Antibody Fv variants against the ribonuclease P protein component

The binder covered a helix and the neighbouring strands of the ribonuclease P protein component from Planctomycetota, part of the enzyme that trims precursor tRNAs. This surface combined acidic and basic side chains with a patch of aromatic and aliphatic ones.

Target sequence: MDTIRYTFTKAERLLRKKEFDKVFDEGTVFKNKFLVLYVAPGAQKCSRMGLVVSKKIGNAVRRNRVKRLLREVFRLNKNRLTVPVDIVIIPRNTFTSSLKLFDISAGFQQAIHQINKNFANEIHHN

Starting Fv: VH: QVQLQQSGPRLVRPSQTLSLTCAISGDTDAAIGGFWSWIRQSPSRGLEWLGRTVLLLPGSNEYAVSVKSRITVNPDTSRNQFTLQLNSVTPEDTALYYCARKGGGRGQDGFAYWGQGTLVTVSS VL: QSALTQPASVSGSPGQSITISCTGTSSDVGNLKYLTWYQQHPDKAPKVLLYYVSNRPSGVSSRFSGSKSGNTASLTISGLQAEDQADYHCSSKVSIGVYVFGGGTKLTVL

Computed backbone of the complex, before any changes:
Amino acid sequence: MDTIRYTFTKAERLLRKKEFDKVFDEGTVFKNKFLVLYVAPGAQKCSRMGLVVSKKIGNAVRRNRVKRLLREVFRLNKNRLTVPVDIVIIPRNTFTSSLKLFDISAGFQQAIHQINKNFANEIHHN
Amino acid sequence: QVQLQQSGPRLVRPSQTLSLTCAISGDTDAAIGGFWSWIRQSPSRGLEWLGRTVLLLPGSNEYAVSVKSRITVNPDTSRNQFTLQLNSVTPEDTALYYCARKGGGRGQDGFAYWGQGTLVTVSS
Amino acid sequence: QSALTQPASVSGSPGQSITISCTGTSSDVGNLKYLTWYQQHPDKAPKVLLYYVSNRPSGVSSRFSGSKSGNTASLTISGLQAEDQADYHCSSKVSIGVYVFGGGTKLTVL
């Protein structure tokens, strides 16, 4: 039996302009208290994530901390996705500097539940 | 809901730069990530898509081939707005100019949100 | 020249059904998968009637329907009414976030 892995590799990142553009063009929007997610059908066999952190969130040190936190949330929760998706994560103005992994994990898991429901019918109706 | 409000001059002389601004209000959190476009309409050419930007990704612009050498679309995320600059205009650039936003979601396509339109006349 | 061709005008009488065509003339528009129809009344911005050929947004009357065959999409308006007198535009995505429009069709209700 293969061990479930919580690694976060370069293959799981959206890096190119065209990859972000496709998600913004085709993606369904999911929102919670802290995050806006654009989610499109995955172009690869694994789910991938990209980040867009506005300068409104804070200075470069704060933005880099937010990026690390969001990568950690994705890394620990990506196995809950039932189909490959490409996700762009945008923290909202409510994303304060005091937030920890615990504070955002439940909302992210609820968003994954909604994502799984949204894409399940497409697979089963073919 | 997103609302788009346009501003800019209505008369531009030939060879000058046409410059328009589109201000975005309403549900801006969800909208910031999408494509924000300029579209114009004239009796001779009908509707023409000119170009688009992504507010949070300023290097992510695409332009229509017909205007690519003369057009710039500039995002301004701090003000929730974006601008059109069309250089070296001629009377053929006289048109009703719109800013527009595509509706969201993978099960929808089409420009659902439009500014009020700005009729720009290029004349001496 | 546009990659999408529409007739310049069509007309019909109240209660009739009419069809407006939109024909793809280049590979850029593919099989018209992303074909969108707009209605535009005078002095108004265009309004989406149909997207992905045949899908109606909320609030659009079921009198508007769409289909495609080969490289031609069709907008059908059944039970024609006076307020249907408008310009109708087709459009298609040609690449991510890049669009073209047809030349438009003026519908006159007699």

All structures and binding outcomes described here came from computational prediction, and none was measured. Binder residues are labelled VH or VL, and unlabelled residues belong to the target. Numbering is sequential along each chain and follows no antibody scheme. Each step was made on the baseline, meaning the best design up to that point, and compared with it.

Step 1. VH A31V was paired with VL K93H. The alanine had grazed Y38, and the lysine had formed a salt bridge with D25. Predicted affinity after these mutations was essentially unchanged, and the starting design remained the baseline. The valine still only brushed Y38, while the histidine hydrogen-bonded to D25. New hydrogen bonds elsewhere, including one from VL Y34 to E26, may have offset the lost charge pair.

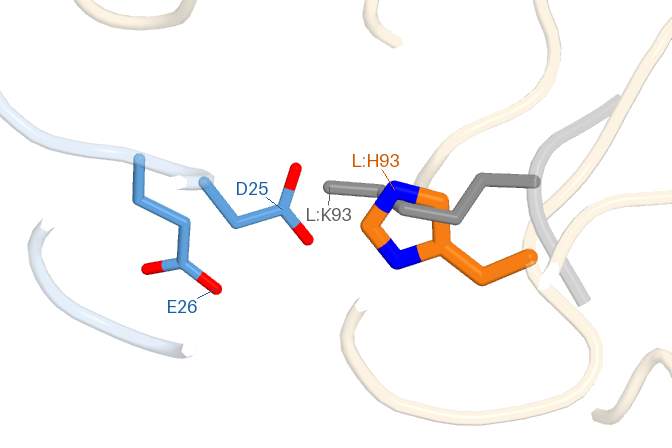
VL K93H is shown with the old side chain in gray, the new one in orange, and target D25 and E26 in blue. The close-ups each come from a single predicted structure, whose polar contacts are dashed; the text goes by what most predictions agree on, which may be fewer bonds.

Step 2. VH G33L replaced a glycine lying lightly against F24, Y38 and I90, and VL K93R replaced the lysine paired with D25. Were the binder to take on both, the expected result would be a loss of binding, so neither was kept. The leucine packed against Y38 and made a backbone hydrogen bond to it as VH A30 lost its own, and the arginine bridged to D25 and E26. The added bulk may have strained CDR-H1, but neither mutation was tested alone.

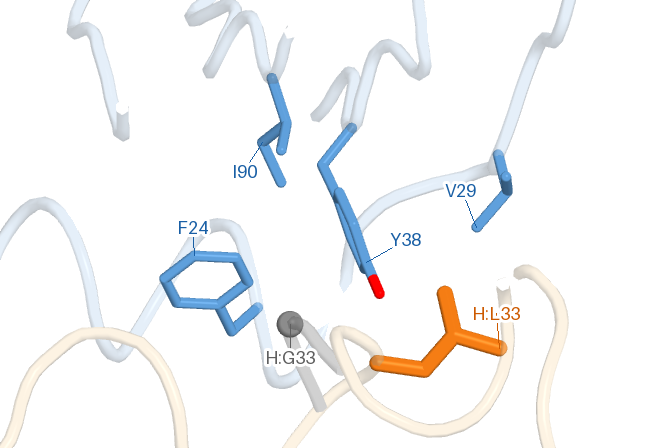
VH G33L is shown with target F24, V29, Y38 and I90.

Step 3. VH S60V and VH K102F were made together. The serine had hydrogen-bonded to D21, and the lysine had rested on D25 and bonded to its backbone. With this pair, predicted binding came out far weaker than for the baseline, which stood. The variant could not be placed reliably on the target, leaving its contacts unknown. Hydrophobic side chains were plausibly poor substitutes for hydrogen-bond donors beside two aspartates.

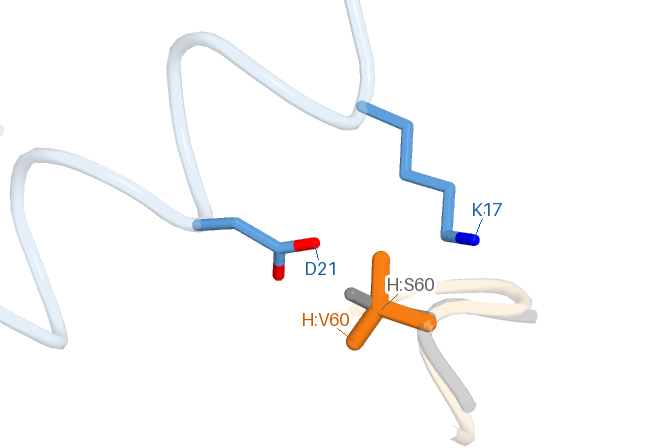
VH S60V is shown with target K17 and D21.

Step 4. VH F35P changed a CDR-H1 phenylalanine that had lain against D21, F24 and D25. Predicted affinity after this mutation improved, and the variant became the baseline. The proline only skimmed F24, while VH P58 gained a backbone hydrogen bond to K17 and VH S60 lost its bond to D21. These contacts did not readily explain the gain. Proline may have steadied the loop, or removing the large ring may have let the target helix settle better.

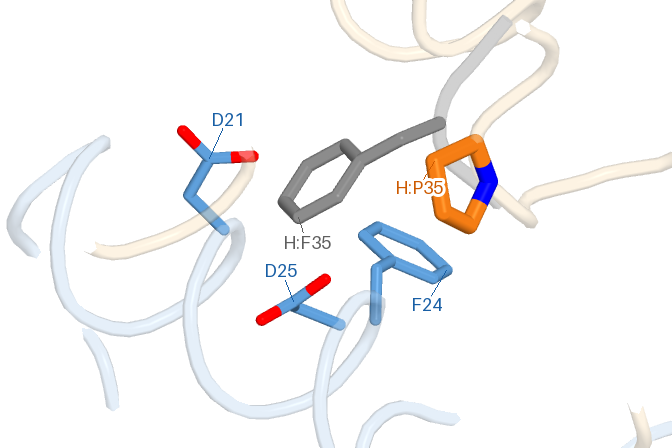
VH F35P is shown with target D21, F24 and D25.

Step 5. VH D29Y replaced a CDR-H1 aspartate that had leaned on R92 and formed a salt bridge with it. Adopting it was predicted to leave binding about the same, so the baseline held. The tyrosine still packed against R92, and VH L57 picked up contact with D21. Aromatic rings often sit well against arginine, which may have compensated for the missing charge.

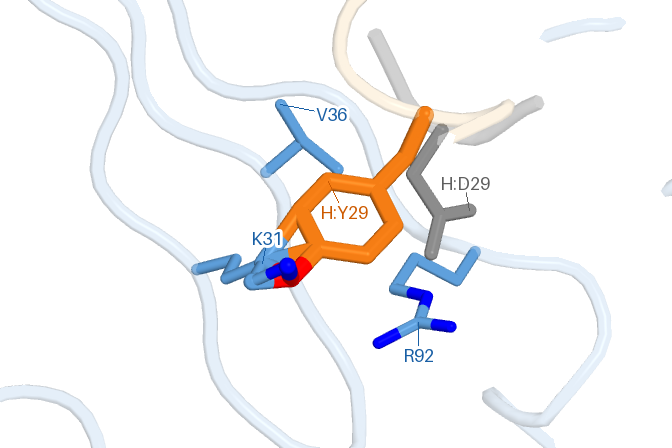
VH D29Y is shown with target K31, V36 and R92.

Step 6. VL G97N added a side chain to a CDR-L3 glycine in faint contact with D25. With it, computed binding came out weaker than for the baseline, and the glycine stayed. The asparagine lay against D25 and hydrogen-bonded to the backbone of D21, but VH P58 lost its bond to K17 and VL K93 lost a salt bridge with E26. Making room for the amide may have shifted the loops along the helix.

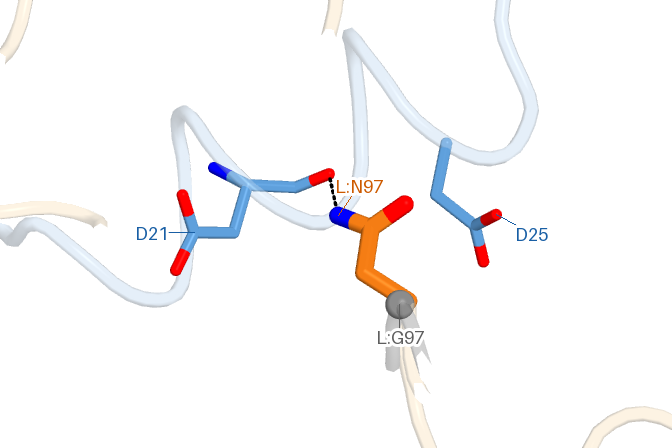
VL G97N is shown with target D21 and D25.

Step 7. VH G107R altered a CDR-H3 glycine that had no consistent contact with the target. Modelled affinity after the mutation improved, and it was carried forward. The arginine formed a salt bridge with E122, in a target loop. VH L57 also gained contact with D21, although VH D109 came near the similarly charged D25. The likely benefit was a long, positive side chain reaching a carboxylate that glycine could not.

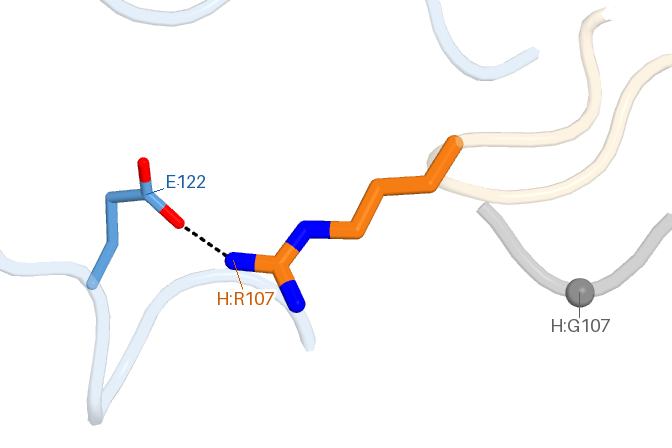
VH G107R is shown with target E122, with the old binder laid onto the new pose.

Step 8. VH R52F replaced a CDR-H2 arginine that had paired with D21 in the starting design but only grazed it in this baseline. Were the binder to take it on, the predicted result would be a large loss of binding, so it was dropped. The phenylalanine found no lasting contact, and VH L57 came away from K17 and D21. The arginine may have mattered more than its light contact suggested, by balancing nearby negative charge or supporting the loop.

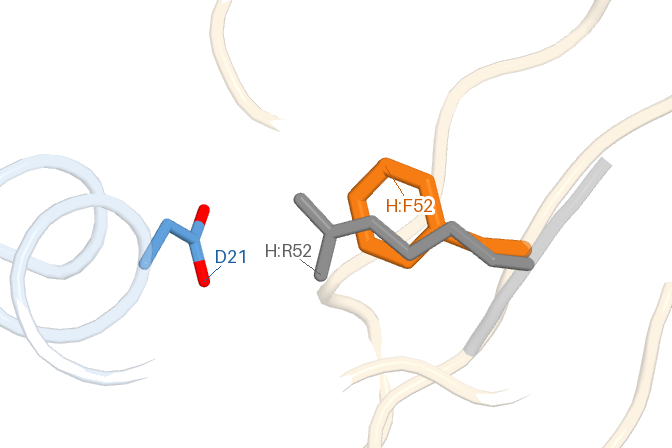
VH R52F is shown with target D21.

Step 9. VH A30S was combined with VL I96S. The alanine's backbone had hydrogen-bonded to Y38, and the isoleucine had lain across D21, K22 and D25. With both serines, predicted binding came out weaker, and the baseline was retained. VH S30 kept the backbone bond, whereas VL S96 traded the packing for a hydrogen bond to D25. VH K102 and VL K93 both lost salt bridges with D25. Reduced cover over the helix seemed the likelier cause, though the mutations were not separated.

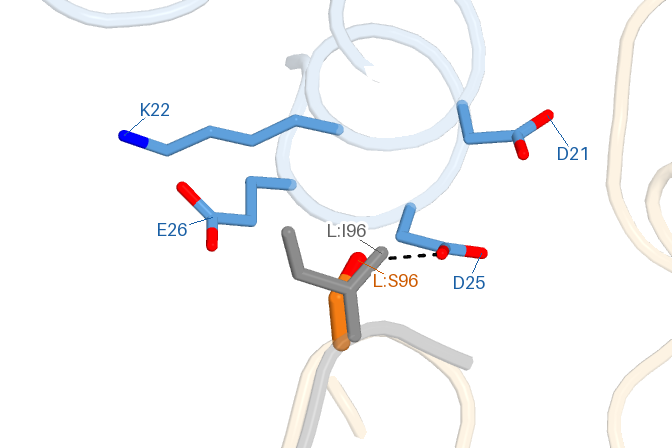
VL I96S is shown with target D21, K22, D25 and E26.

Step 10. VH W36G removed a tryptophan with no stable target contact, and VH G104D changed a CDR-H3 glycine bonded backbone to backbone with V29. Predicted affinity after the pair improved, and both entered the baseline. VH G36 stayed clear of the target, while the aspartate kept the backbone bond and also packed against V29. VH K102 gave up its salt bridge and hydrogen bond with D25, instead resting on that residue and bonding to the backbone of G27. A closer fit along the target strand may have helped, as may a reshaped CDR-H1, so neither mutation could take sole credit.

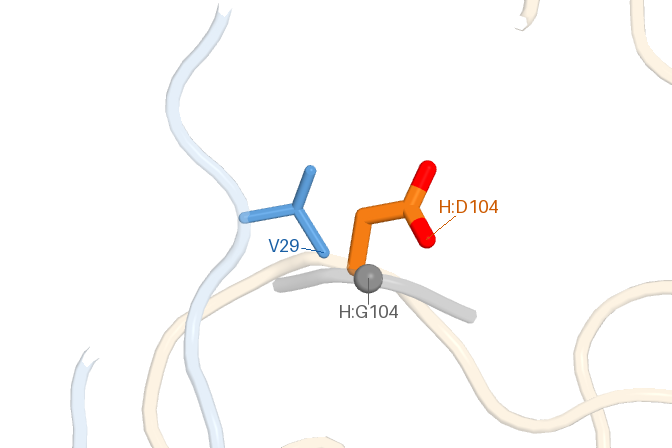
VH G104D is shown with target V29.

Step 11. VH P58E replaced the CDR-H2 proline whose backbone had hydrogen-bonded to K17. Taking it on was expected to make no real difference to binding, and the proline was kept. The glutamate scarcely reached K17 and formed no salt bridge with it. New salt bridges from VH R52 to D25 and from VL K93 to E26 may have made up for the lost bond.

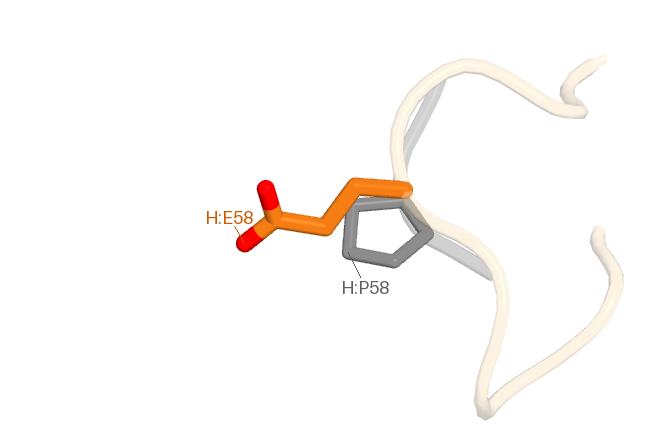
VH P58E is shown, with no target residue near enough to be drawn.

Step 12. VH P58Q changed the same proline, again starting from its backbone bond to K17. With glutamine, modelled binding came out about equal to the baseline, which stayed in place. The backbone bond persisted. Together with step 11, this suggested that the side chain here contributed little.

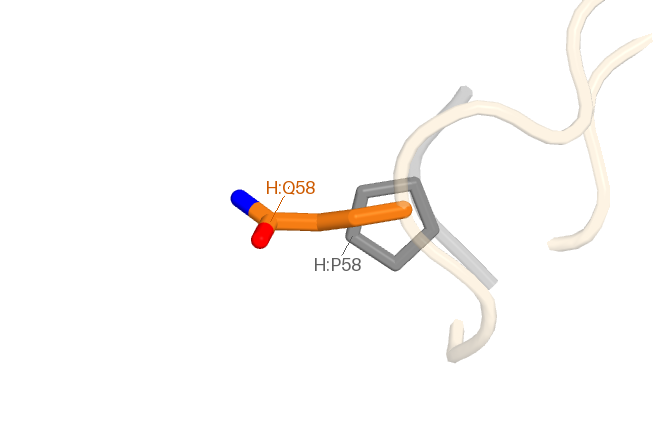
VH P58Q is shown, with no target residue within drawing range.

Step 13. VH G59A accompanied VH D104S. The glycine had brushed K17, and the aspartate had held V29 through packing and a backbone hydrogen bond. Computed affinity after these mutations was reduced, and both were set aside. The alanine's backbone bonded to K17 and the serine preserved the contacts with V29, but VH L57 left F24 and VH K102 lost its bond to G27. These indirect losses may have been responsible, and either mutation could have caused them.

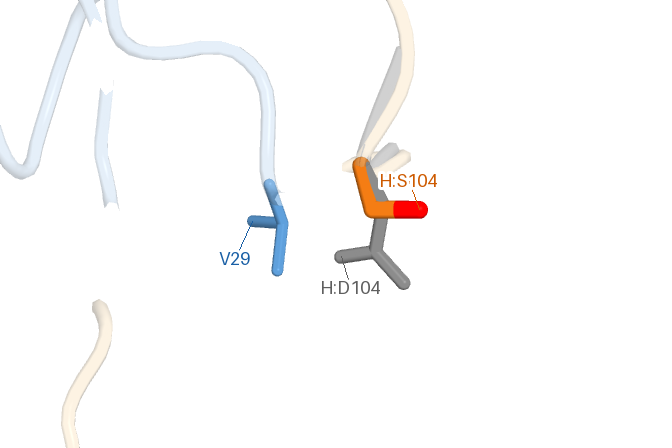
VH D104S is shown with target V29.

Step 14. VL Y99L replaced a CDR-L3 tyrosine that had hydrogen-bonded to D25. Were the binder to take it on, predicted binding would hardly change, so the baseline stood. The leucine made no regular contact with the target, and VL K93 gained a salt bridge with E26. The tyrosine's bond appeared dispensable, perhaps because D25 had other partners.

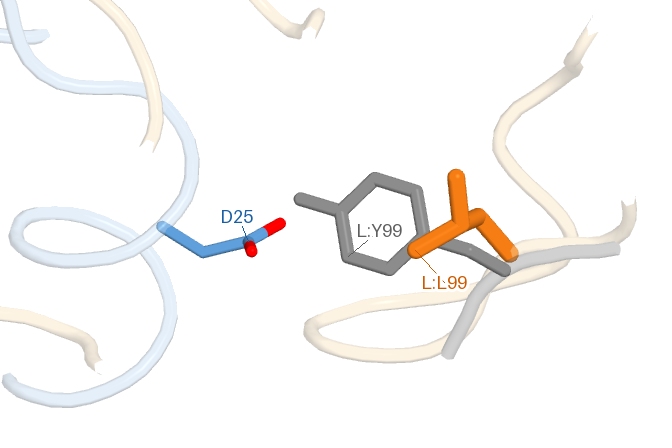
VL Y99L is shown with target D25.

Step 15. VH G105Y and VH R106N changed neighbours in CDR-H3. The glycine had lightly touched T28, while the arginine had made a backbone hydrogen bond to T28, lain against F119 and E122, and formed a salt bridge with E122. With the pair, predicted binding came out weaker than for the baseline, and neither was kept. The tyrosine merely grazed T28, as the asparagine did T28 and N118. The loss of arginine's reach and charge was the probable cause, although the tyrosine could not be excluded.

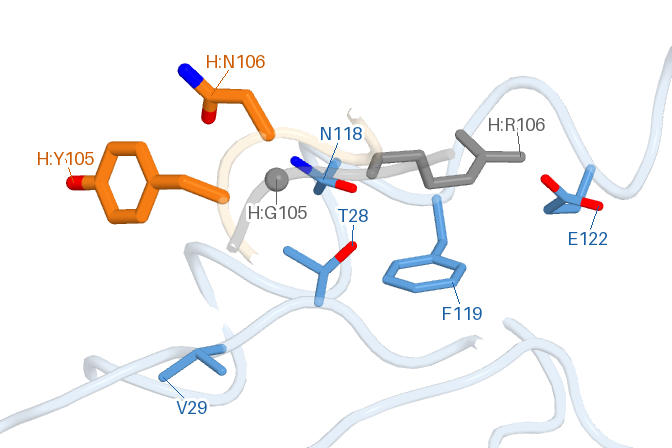
VH R106N and VH G105Y are shown with target T28, V29, N118, F119 and E122.

Step 16. VH V54E and VH G59Y were made in CDR-H2, where the valine had packed against F24 and the glycine had skimmed K17. Predicted affinity after these mutations was greatly reduced, and the baseline held. The glutamate still met F24 but sat near the negative D21, and the tyrosine lay on K17 with a backbone bond to it. VH R52 lost its salt bridge with D21, and VH L57 withdrew from K17 and D21. Charge repulsion was a plausible cause, but the loop may also have needed its glycine, which was replaced in step 13 too.

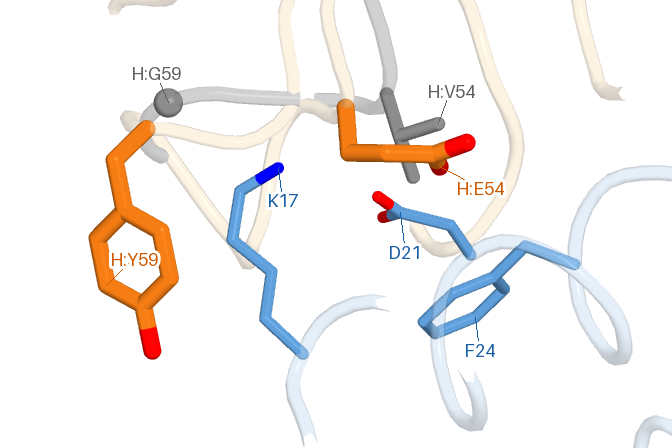
VH V54E and VH G59Y are shown with target K17, D21 and F24.

Step 17. VH G33A added a methyl group to the CDR-H1 glycine that had been just touching F24 and Y38. Adopting it was predicted to leave binding much as it was, and it was not carried forward. The alanine packed against I90 while VH L56 lost its contact there, suggesting that one hydrophobic contact had simply replaced another.

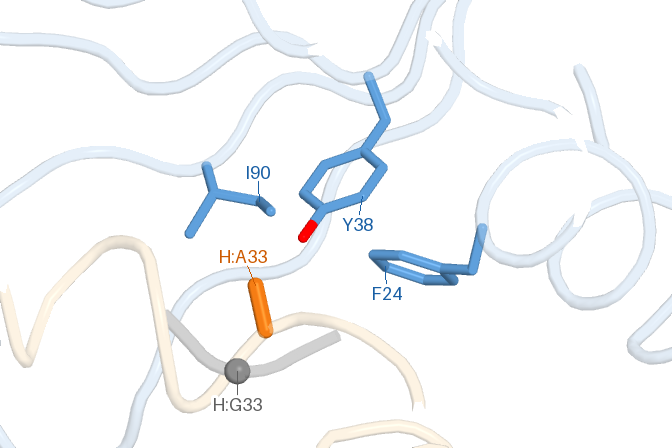
VH G33A is shown with target F24, Y38 and I90.

The best design overall was the baseline set in step 10, carrying VH F35P, VH W36G, VH G104D and VH G107R. It was predicted to bind far better than the starting Fv, and its interface was modelled with confidence.

Final Fv: VH: QVQLQQSGPRLVRPSQTLSLTCAISGDTDAAIGGPGSWIRQSPSRGLEWLGRTVLLLPGSNEYAVSVKSRITVNPDTSRNQFTLQLNSVTPEDTALYYCARKGDGRRQDGFAYWGQGTLVTVSS VL: QSALTQPASVSGSPGQSITISCTGTSSDVGNLKYLTWYQQHPDKAPKVLLYYVSNRPSGVSSRFSGSKSGNTASLTISGLQAEDQADYHCSSKVSIGVYVFGGGTKLTVL

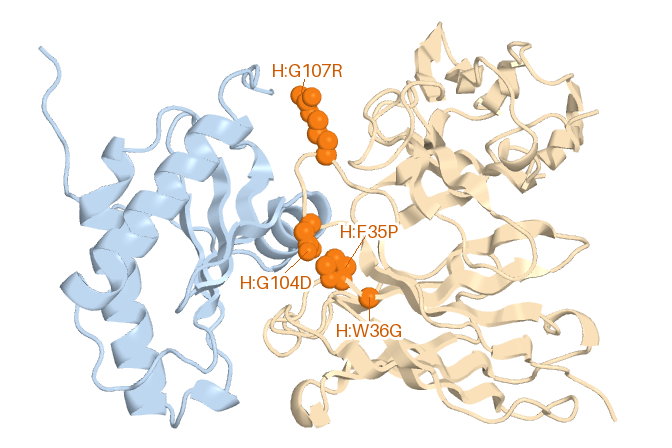
The whole final complex is shown with the target in pale blue, the binder in pale orange, and the side chains that differ from the start as orange spheres.

The predictions favored a hydrophobic centre with positive charges facing the target's acidic residues. VH P35, VH V54 and VH L57 covered F24, with VH L57 also reaching F20, while VH L56 met V52 and I90. These positions were well served by nonpolar, nonaromatic side chains, and proline outranked phenylalanine at VH 35. Around them, VH R52 paired with D21, VH K102, VL K93 and VL I96 surrounded D25, and arginines at VH 106 and VH 107 engaged E122. Backbone hydrogen bonds tied CDR-H3 to T28 and V29, with aspartate at VH 104 favored in combination with glycine at VH 36.

The predictions argued most directly against phenylalanine at VH 52 and asparagine at VL 97. Paired mutations gave less certain warnings against an acid at VH 54, hydrophobic residues at VH 60 and VH 102, short polar residues at VL 96 and VH 106, a bulky residue at VH 33, and replacing glycine at VH 59. VH 29, VH 58 and VL 99 tolerated the substitutions tried. An extra local contact often brought no predicted gain when it came with the loss of contacts elsewhere.